The target is an NAD+--asparagine ADP-ribosyltransferase-like protein from Bacilli; the sequence shown may be one domain of it: MATSTKNRGSGSVDNSRIDRSKLHSTYEERLAQTPVNNGKWTGERGESTFIHENDKVNEILIEVKKDGIDYSNAIPDFSPVSKGKVEIEGMSTDRNRNFKKADELLAEEWGVTTKEVKKFRKQNKLTWHELNDMRSMELVPSIINSKFGHLGGVSEVGKAEKKLLEGEFDG
The starting binder is a 74-residue minibinder built around two helices: MTEEELEQSFKQAFELQMDQLEDIMTDIEALEENPNAEQIAQVRKTKQKFLQDAEDFVNELKDDVFEFLEDLEE

This is the structural model for those sequences.
Amino acid sequence: MATSTKNRGSGSVDNSRIDRSKLHSTYEERLAQTPVNNGKWTGERGESTFIHENDKVNEILIEVKKDGIDYSNAIPDFSPVSKGKVEIEGMSTDRNRNFKKADELLAEEWGVTTKEVKKFRKQNKLTWHELNDMRSMELVPSIINSKFGHLGGVSEVGKAEKKLLEGEFDG
Amino acid sequence: MTEEELEQSFKQAFELQMDQLEDIMTDIEALEENPNAEQIAQVRKTKQKFLQDAEDFVNELKDDVFEFLEDLEE
């Protein structure tokens, strides 16, 4: 009888087995995470621009000549406000670990130390956004990442891991 | 990192959290005005985002304090 037995400490999958070539979220799951309040959609929710009411958000967006954040397929496009982009290996559900990998790669790209990258992030009120390809990370204003609801790369990794665990026991 | 820079980083992160509390209050007001399952889910979602951001802040603050202390020992 092996169908429901789990080893102690074996509740996770090998990260290298994750299929990073496709989305693991459904459209309905992503749409549910998009903004409902605190602003307006210019068209269909999840398939148009969300214009937020927050003054600090709009100060940032004015500088890049945007009225709001564009969503397509219920995924936000933060690229207009991105200050840097890297591709990490082994993106996981541990955001702190993902951040450390991204800081190291950006530091190498910029020819500076990781401490200098972290200082730059803090001084400019930036955070890392994990993209849905489960590989890319964009350095974006923290308030933009927070106020424009979404499912990102961490959610995709988590769903992929769940599928692998279920397949191993169902297969 | 100086003591002054560490304090400023903490203050900035706290200000972000306060802005998100305003969003939660707006969501609660919208729920009170039009009670339905979608608005209940929105309040829960905004709360979860707030908690995730707080966790990120705490983890990075711990790293920053650790690095500050290591620098003093050199």

Where does this binder sit? It lies across target helices and loops that carry many positive charges, among them Arg95, Lys100, Lys115, Lys118, Lys119, Arg121, Lys122 and Lys147. At one end is a loop, with the target's Thr34, Val36, Asn37 and, further along, Arg45. Near the middle is a less charged patch that includes Ser142, Ile143 and Ser146. The binder brings many acids. In its first helix, Glu5 pairs with the target's Lys119 and Asp23 with Lys147. In its second, Glu38 pairs with Arg45, Asp56 with Arg95, and Glu60, Asp63, Asp64, Glu67 and Asp71 with the lysines and arginine beyond.

Each effect reported here rests on the interface score that a structure prediction model gives; structures and outcomes alike are computed, not measured. Every mutation is made on the best design so far, and is kept only if that design is replaced.

We begin near the end of the first helix. What does a slightly larger nonpolar side chain do there, with Ala30 to Val?

Result: predicted binding is essentially unchanged, and the starting design stays the best so far. Ala30 only grazes the target's Asn37, and Val30 does the same. The added bulk probably finds little to press against.

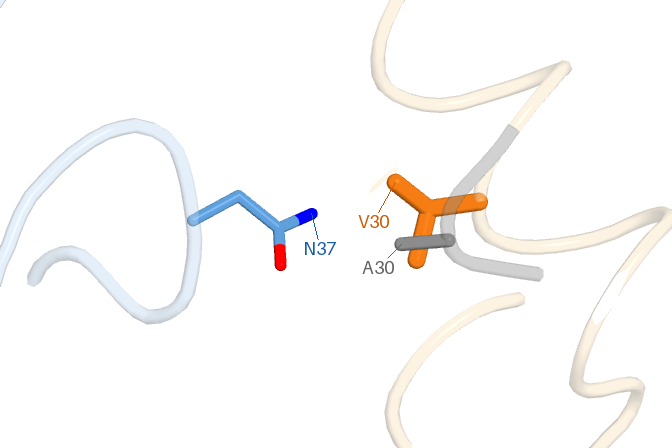
Ala30 to Val beside the target's Asn37, with the old side chain in gray, the new one in orange and the target in blue. In every panel, a dashed line is a polar contact in that particular model; some don't hold up in repeat predictions, and the text doesn't count them.

Now the second helix, towards its far end. If an acid is kept but shortened, does it matter? The mutation is Glu60 to Asp.

Result: this mutant is less likely to bind, by the model, and is not kept. Glu60 forms salt bridges with the target's Arg121 and Lys122, although the target's Asp103, also negative, is close by. Asp60 has only a slight contact with Lys122. The likely reason is reach: the charge is the same, but the side chain is shorter.

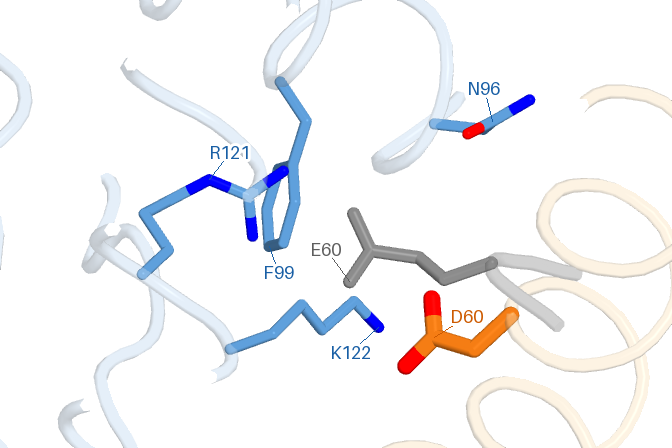
Glu60 to Asp, near the target's Asn96, Phe99, Arg121 and Lys122.

The same kind of swap can be made at the start of the second helix. What follows from Glu38 to Asp?

Result: predicted binding is stronger, and this mutant becomes the best design so far. Glu38 lies against the target's Val36 and pairs with its Arg45; Asp38 gives up the first contact and keeps the salt bridge. Elsewhere, the binder's Lys45 loses hydrogen bonds to the backbone of the target's Ala32 and Thr34. The listed contacts show more losses than gains, so they don't explain the improvement.

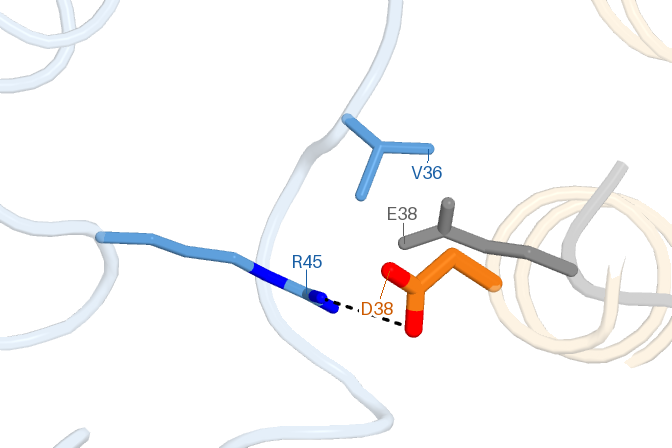
Glu38 to Asp, with the target's Val36 and Arg45.

Near the beginning of the first helix is another acid. What if its charge is removed altogether, with Glu5 to Ala?

Result: the model expects weaker binding, and the best design so far stands. Glu5 rests against the target's Lys119 and forms a salt bridge with it. Ala5 has no lasting contact with the target. Losing a negative charge that faces a lysine is the probable cause.

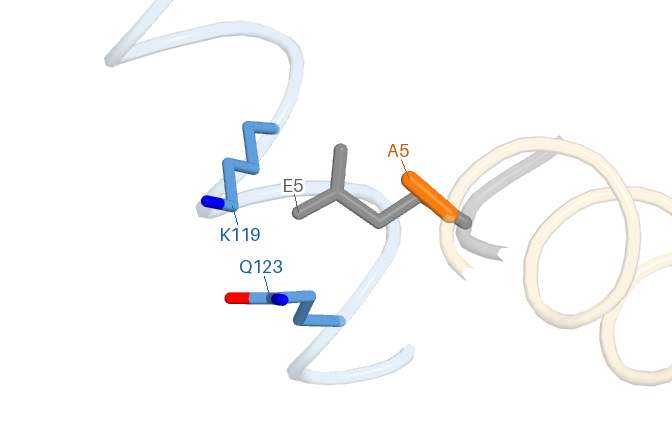
Glu5 to Ala, near the target's Lys119 and Gln123.

Can an acid also be too long? Late in the second helix, try Asp63 to Glu.

Result: it is less likely to bind, by the model, so Asp63 remains. Asp63 pairs with the target's Lys100. Glu63 keeps that salt bridge, adds one with Lys118 and gains a hydrogen bond to Asn96. On paper this is a richer set of contacts, and it doesn't account for the drop. A longer list of contacts is not always a better prediction.

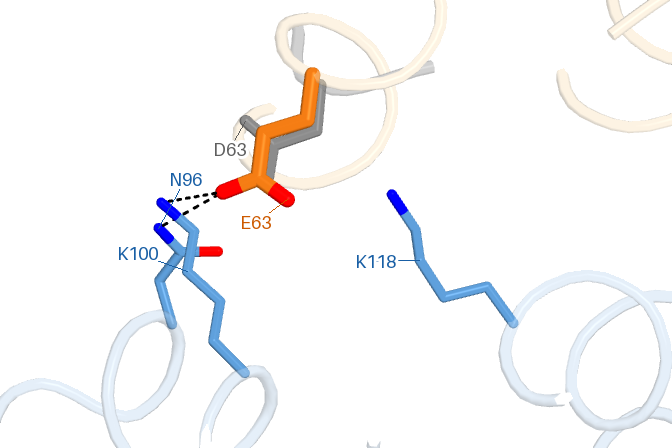
Asp63 to Glu, surrounded by the target's Asn96, Lys100 and Lys118.

Two mutations now come together in the second helix, each shortening a side chain while keeping its chemical type: Gln42 to Asn and Glu67 to Asp. How does the pair fare?

Result: predicted binding is weaker, and neither mutation is carried forward. Gln42 touches the target's Val36 and hydrogen-bonds to its backbone; Asn42 keeps the touch but not the hydrogen bond. Asp67 holds the salt bridge that Glu67 makes with Lys118. At a distance, the binder's Asp38 loses its salt bridge with Arg45. The lost bonds may contribute, but this mutant alone can't divide the blame between the two changes.

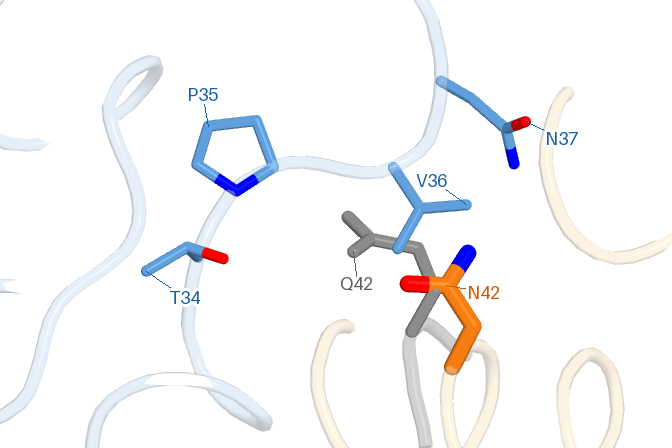
Gln42 to Asn, near the target's Thr34, Pro35, Val36 and Asn37.

Next to Asp38 sits a polar residue. Would a nonpolar one of similar size serve, as in Gln39 to Leu?

Result: there is no real change in predicted binding, and Gln39 stays. Gln39 hydrogen-bonds to the target's Asn37, whereas Leu39 simply lies against it. Elsewhere, the binder's Gln12 gains a hydrogen bond to the backbone of Lys122. These gains may offset the lost bond, though that is only a guess.

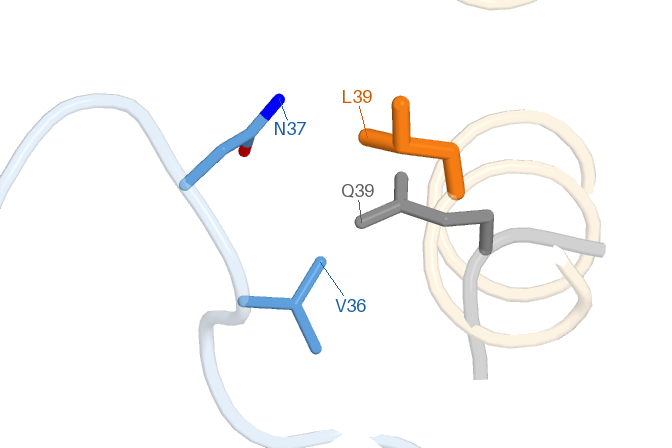
Gln39 to Leu, beside the target's Val36 and Asn37.

Among all these acids, the second helix also carries a lysine that faces the target. What happens if it is cut back, with Lys45 to Ala?

Result: this mutant is far more likely to bind, by the model, and becomes the best design so far. Lys45 touches the target's Gln33 and Gly149 and hydrogen-bonds to the backbone of His150. Ala45 keeps only the contact with Gln33, while the binder's Lys49 now reaches Asn145 and its Asp56 reaches Phe99. Lost contacts can't explain a gain, but charge might: a positive side chain is a doubtful fit for so positive a surface.

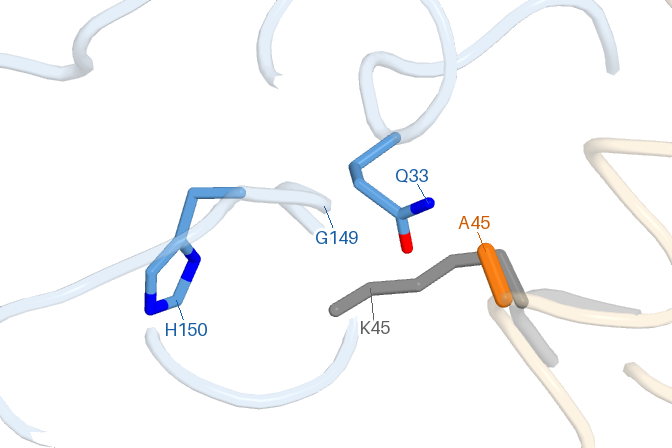
Lys45 to Ala, with the target's Gln33, Gly149 and His150.

Another pair, one mutation in each helix: Leu16 to Ile and Ala41 to Leu. Does reshaping these nonpolar side chains matter?

Result: predicted binding holds level, and the best design so far is unchanged. Leu16 and Ile16 both rest against the target's Ser142. Position 41 has only a glancing contact with Ala32, before and after. With the contacts the same, a level outcome is no surprise.

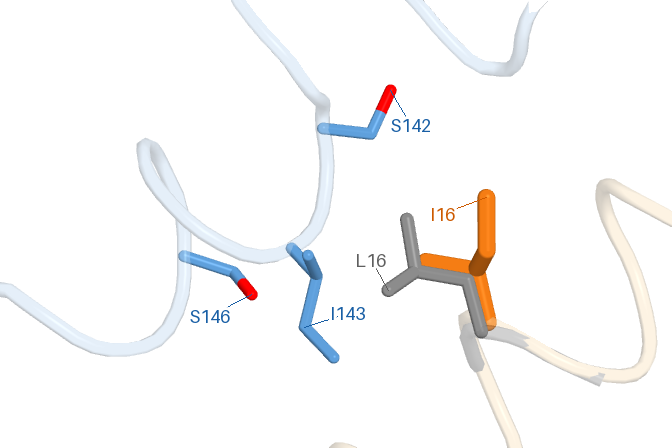
Leu16 to Ile, near the target's Ser142, Ile143 and Ser146.

Could a large aromatic ring do more than a small polar side chain in the second half of helix two? The mutation is Asn59 to Tyr.

Result: the model sees about the same binding, and Asn59 is retained. Both residues lie against the target's Asn96. The binder's Asp56, however, loses its contact with Phe99. The extra size brings no new listed contact, which fits the flat outcome.

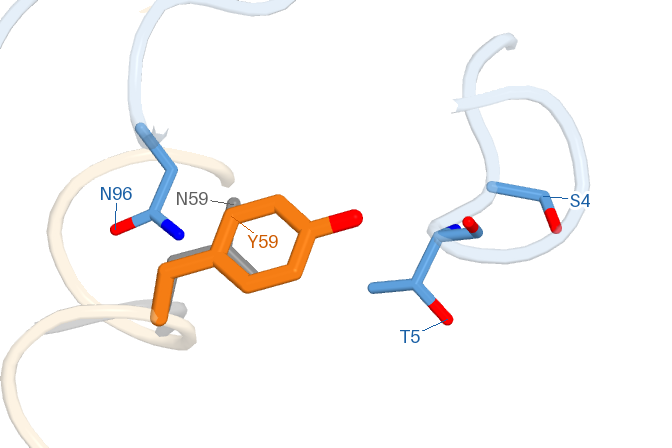
Asn59 to Tyr, with the target's Ser4, Thr5 and Asn96.

Back to position 38, now holding aspartate. What if it becomes the largest aromatic residue, with Asp38 to Trp?

Result: this mutant is far less likely to bind, by the model, and is rejected. Asp38 pairs with the target's Arg45; Trp38 turns to Leu31 and Ala32 instead. The binder's Gln39 also loses its hydrogen bond to Asn37, although its Gln20 and Asp53 each gain one to Ser146. The plainest reading is that new nonpolar contact doesn't make up for a lost charge pair.

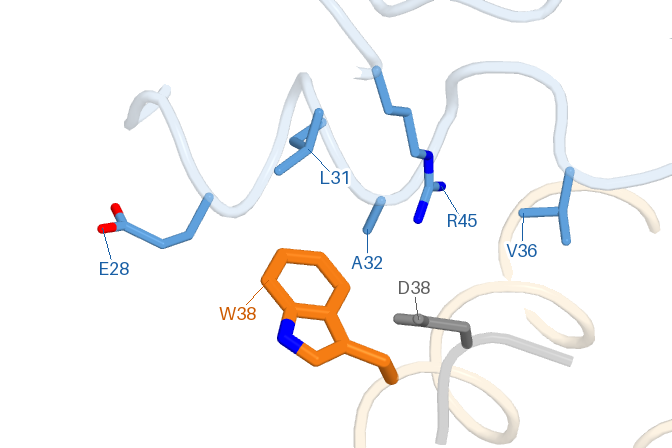
Asp38 to Trp, near the target's Glu28, Leu31, Ala32, Val36 and Arg45.

Let us return to Ala30, this time with a long, positively charged side chain. What does Ala30 to Arg do?

Result: predicted binding is much the same, and Ala30 stays. Ala30 grazes the target's Asn37, while Arg30 lies firmly against it and hydrogen-bonds to Asn38. These contacts look like an improvement, yet the prediction doesn't move. Perhaps the added positive charge cancels their value on this target, but the contacts alone can't settle it.

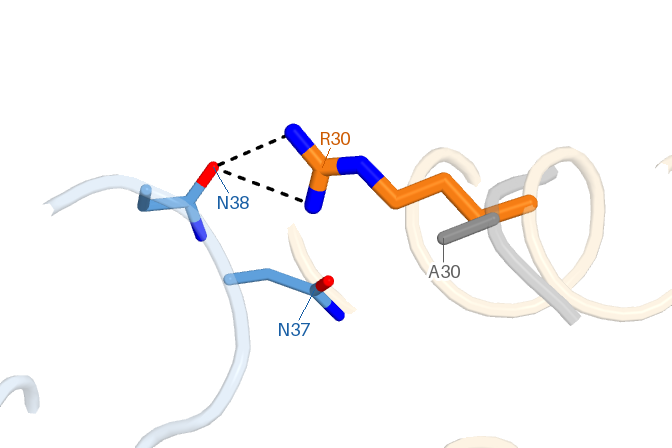
Ala30 to Arg, reaching the target's Asn37 and Asn38.

Leu16 also returns. Is a more flexible nonpolar side chain any different, as in Leu16 to Met?

Result: again the prediction barely shifts, and the best design so far remains. Met16 lies against the target's Ser142, just as Leu16 does. The binder's Asp56 picks up a contact with Arg95. Nonpolar side chains of similar size seem interchangeable here.

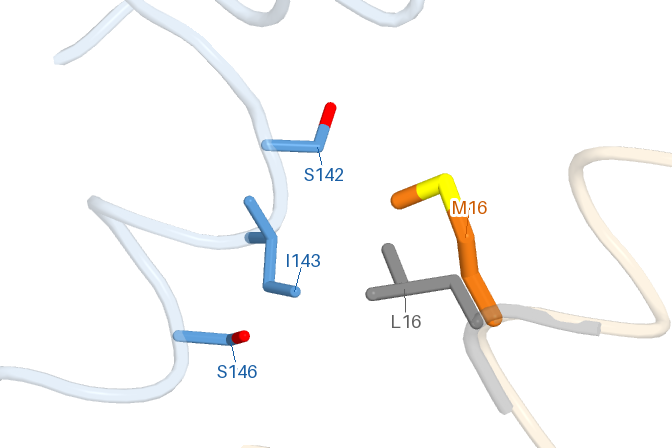
Leu16 to Met, near the target's Ser142, Ile143 and Ser146.

Here are two polar residues replaced by nonpolar ones, one in each helix: Asp19 to Ala and Gln39 to Ile. Does the design tolerate both?

Result: predicted binding is weaker, and both mutations are dropped. Asp19 makes a salt bridge with the target's Lys147; with Ala19, only a hydrogen bond from the binder's backbone remains. Gln39 loses its hydrogen bond to Asn37, and Ile39 just grazes Val36. Leucine at position 39 was neutral earlier, which hints that the lost charge at 19 matters more, but isoleucine was never tried alone.

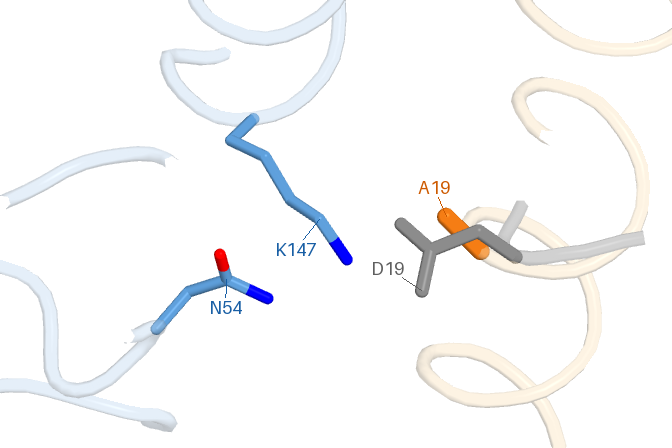
Asp19 to Ala, with the target's Asn54 and Lys147.

If acids suit this surface, would one more help? At position 42, the mutation is Gln42 to Glu.

Result: it is less likely to bind, by the model, and Gln42 is kept. Gln42 touches the target's Pro35 and Val36 and hydrogen-bonds to the backbone of Val36. Glu42 retains only the touch on Val36. No positive partner is listed for the new charge, so the lost hydrogen bond probably goes unrepaid.

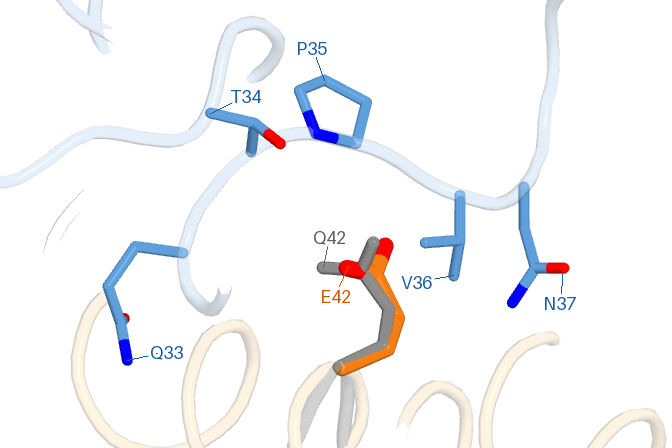
Gln42 to Glu, near the target's Gln33, Thr34, Pro35, Val36 and Asn37.

And can length without charge do the work of glutamate at position 60? Consider Glu60 to Met.

Result: the model predicts weaker binding, and Glu60 stays. Glu60 pairs with the target's Arg121 and Lys122; Met60 only lies against Lys122. The binder's Asp64 also loses its salt bridge with Lys118. A nonpolar side chain can't replace a negative charge between two positive residues, which is the likely trouble.

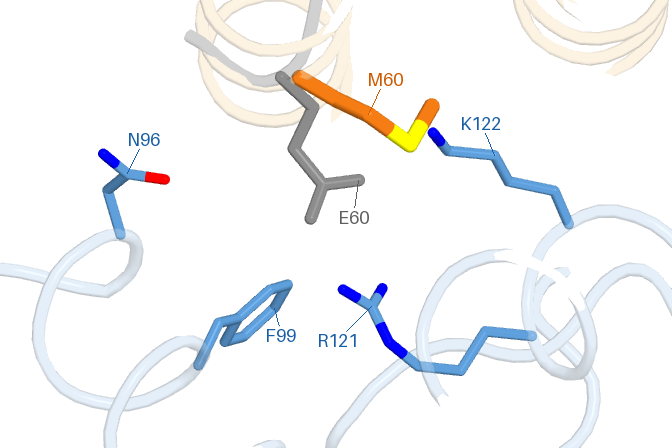
Glu60 to Met, near the target's Asn96, Phe99, Arg121 and Lys122.

Two polar changes now arrive together in the first helix: Gln12 to Asn, which shortens a side chain, and Thr26 to Gln, which lengthens one. What is the combined effect?

Result: predicted binding is stronger, and this mutant becomes the best design so far. Gln12 lies against the target's Lys125; Asn12 does too, and adds a hydrogen bond to the backbone of Lys122. Position 26 barely meets Asn38 either way. The binder's Glu15 gains a salt bridge with Lys125, and its Gln20 a hydrogen bond to Ser146. Asn12 has the clearer new contact, but the two mutations were not separated, so the credit is shared.

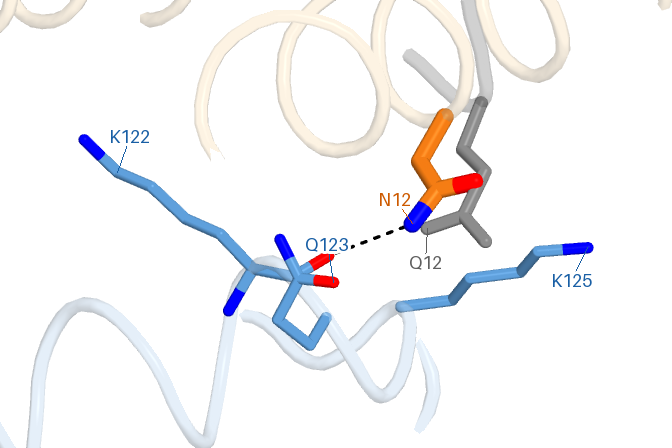
Gln12 to Asn, with the target's Lys122, Gln123 and Lys125.

Midway along the second helix, does a polar side chain matter where it meets an arginine? The mutation is Gln52 to Met.

Result: predicted binding stays about where it was, and Gln52 remains. Both Gln52 and Met52 lie against the target's Arg95. With similar length and the same contact, the change in polarity appears to count for little.

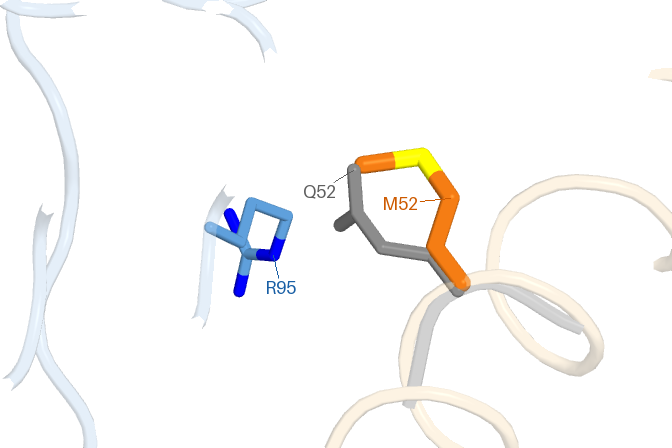
Gln52 to Met, against the target's Arg95.

The best design overall therefore carries four mutations from the start: Gln12 to Asn, Thr26 to Gln, Glu38 to Asp and Lys45 to Ala. By the model, it is far more likely to bind than the starting design. Its sequence is: MTEEELEQSFKNAFELQMDQLEDIMQDIEALEENPNADQIAQVRATKQKFLQDAEDFVNELKDDVFEFLEDLEE

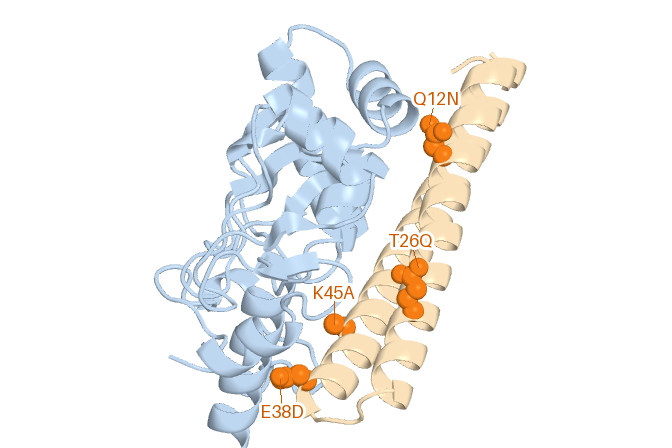
The whole final complex, with the target in pale blue, the binder in pale orange and the side chains that differ from the start as orange spheres.

So what does this target want from a binder? The predictions favor acids placed opposite its lysines and arginines, with the length suited to each place. Position 5 does better with Glu, facing Lys119, than with Ala. Position 60 wants Glu, facing Arg121 and Lys122; both a shorter acid and an uncharged side chain do worse. Position 63 prefers Asp, facing Lys100, and position 38 prefers Asp, facing Arg45, with Trp there a large step backwards. Asp19, facing Lys147, is probably worth keeping, though it was only tested alongside a second change.

At position 42, the predictions favor Gln, whose side chain hydrogen-bonds to the loop backbone at Val36. Glu does worse there, and Asn does too, though only in a pair. Asn12 and Gln26 are favored as a pair, with their separate shares unknown. At position 45, a small Ala is strongly preferred to Lys.

Other places are forgiving. Position 16 accepts Leu or Met, and apparently Ile; position 30 accepts Ala, Val or Arg; position 52 accepts Gln or Met; position 59 accepts Asn or Tyr. Position 39 accepts Gln or Leu, with Ile unresolved.

What should be avoided, then, is removing a paired acid, changing its length without checking, or adding an acid where no positive partner waits. It is also unwise to judge a mutation by counting its contacts: Glu63 gains some and is predicted to do worse, while Ala45 gives some up and is predicted to do far better.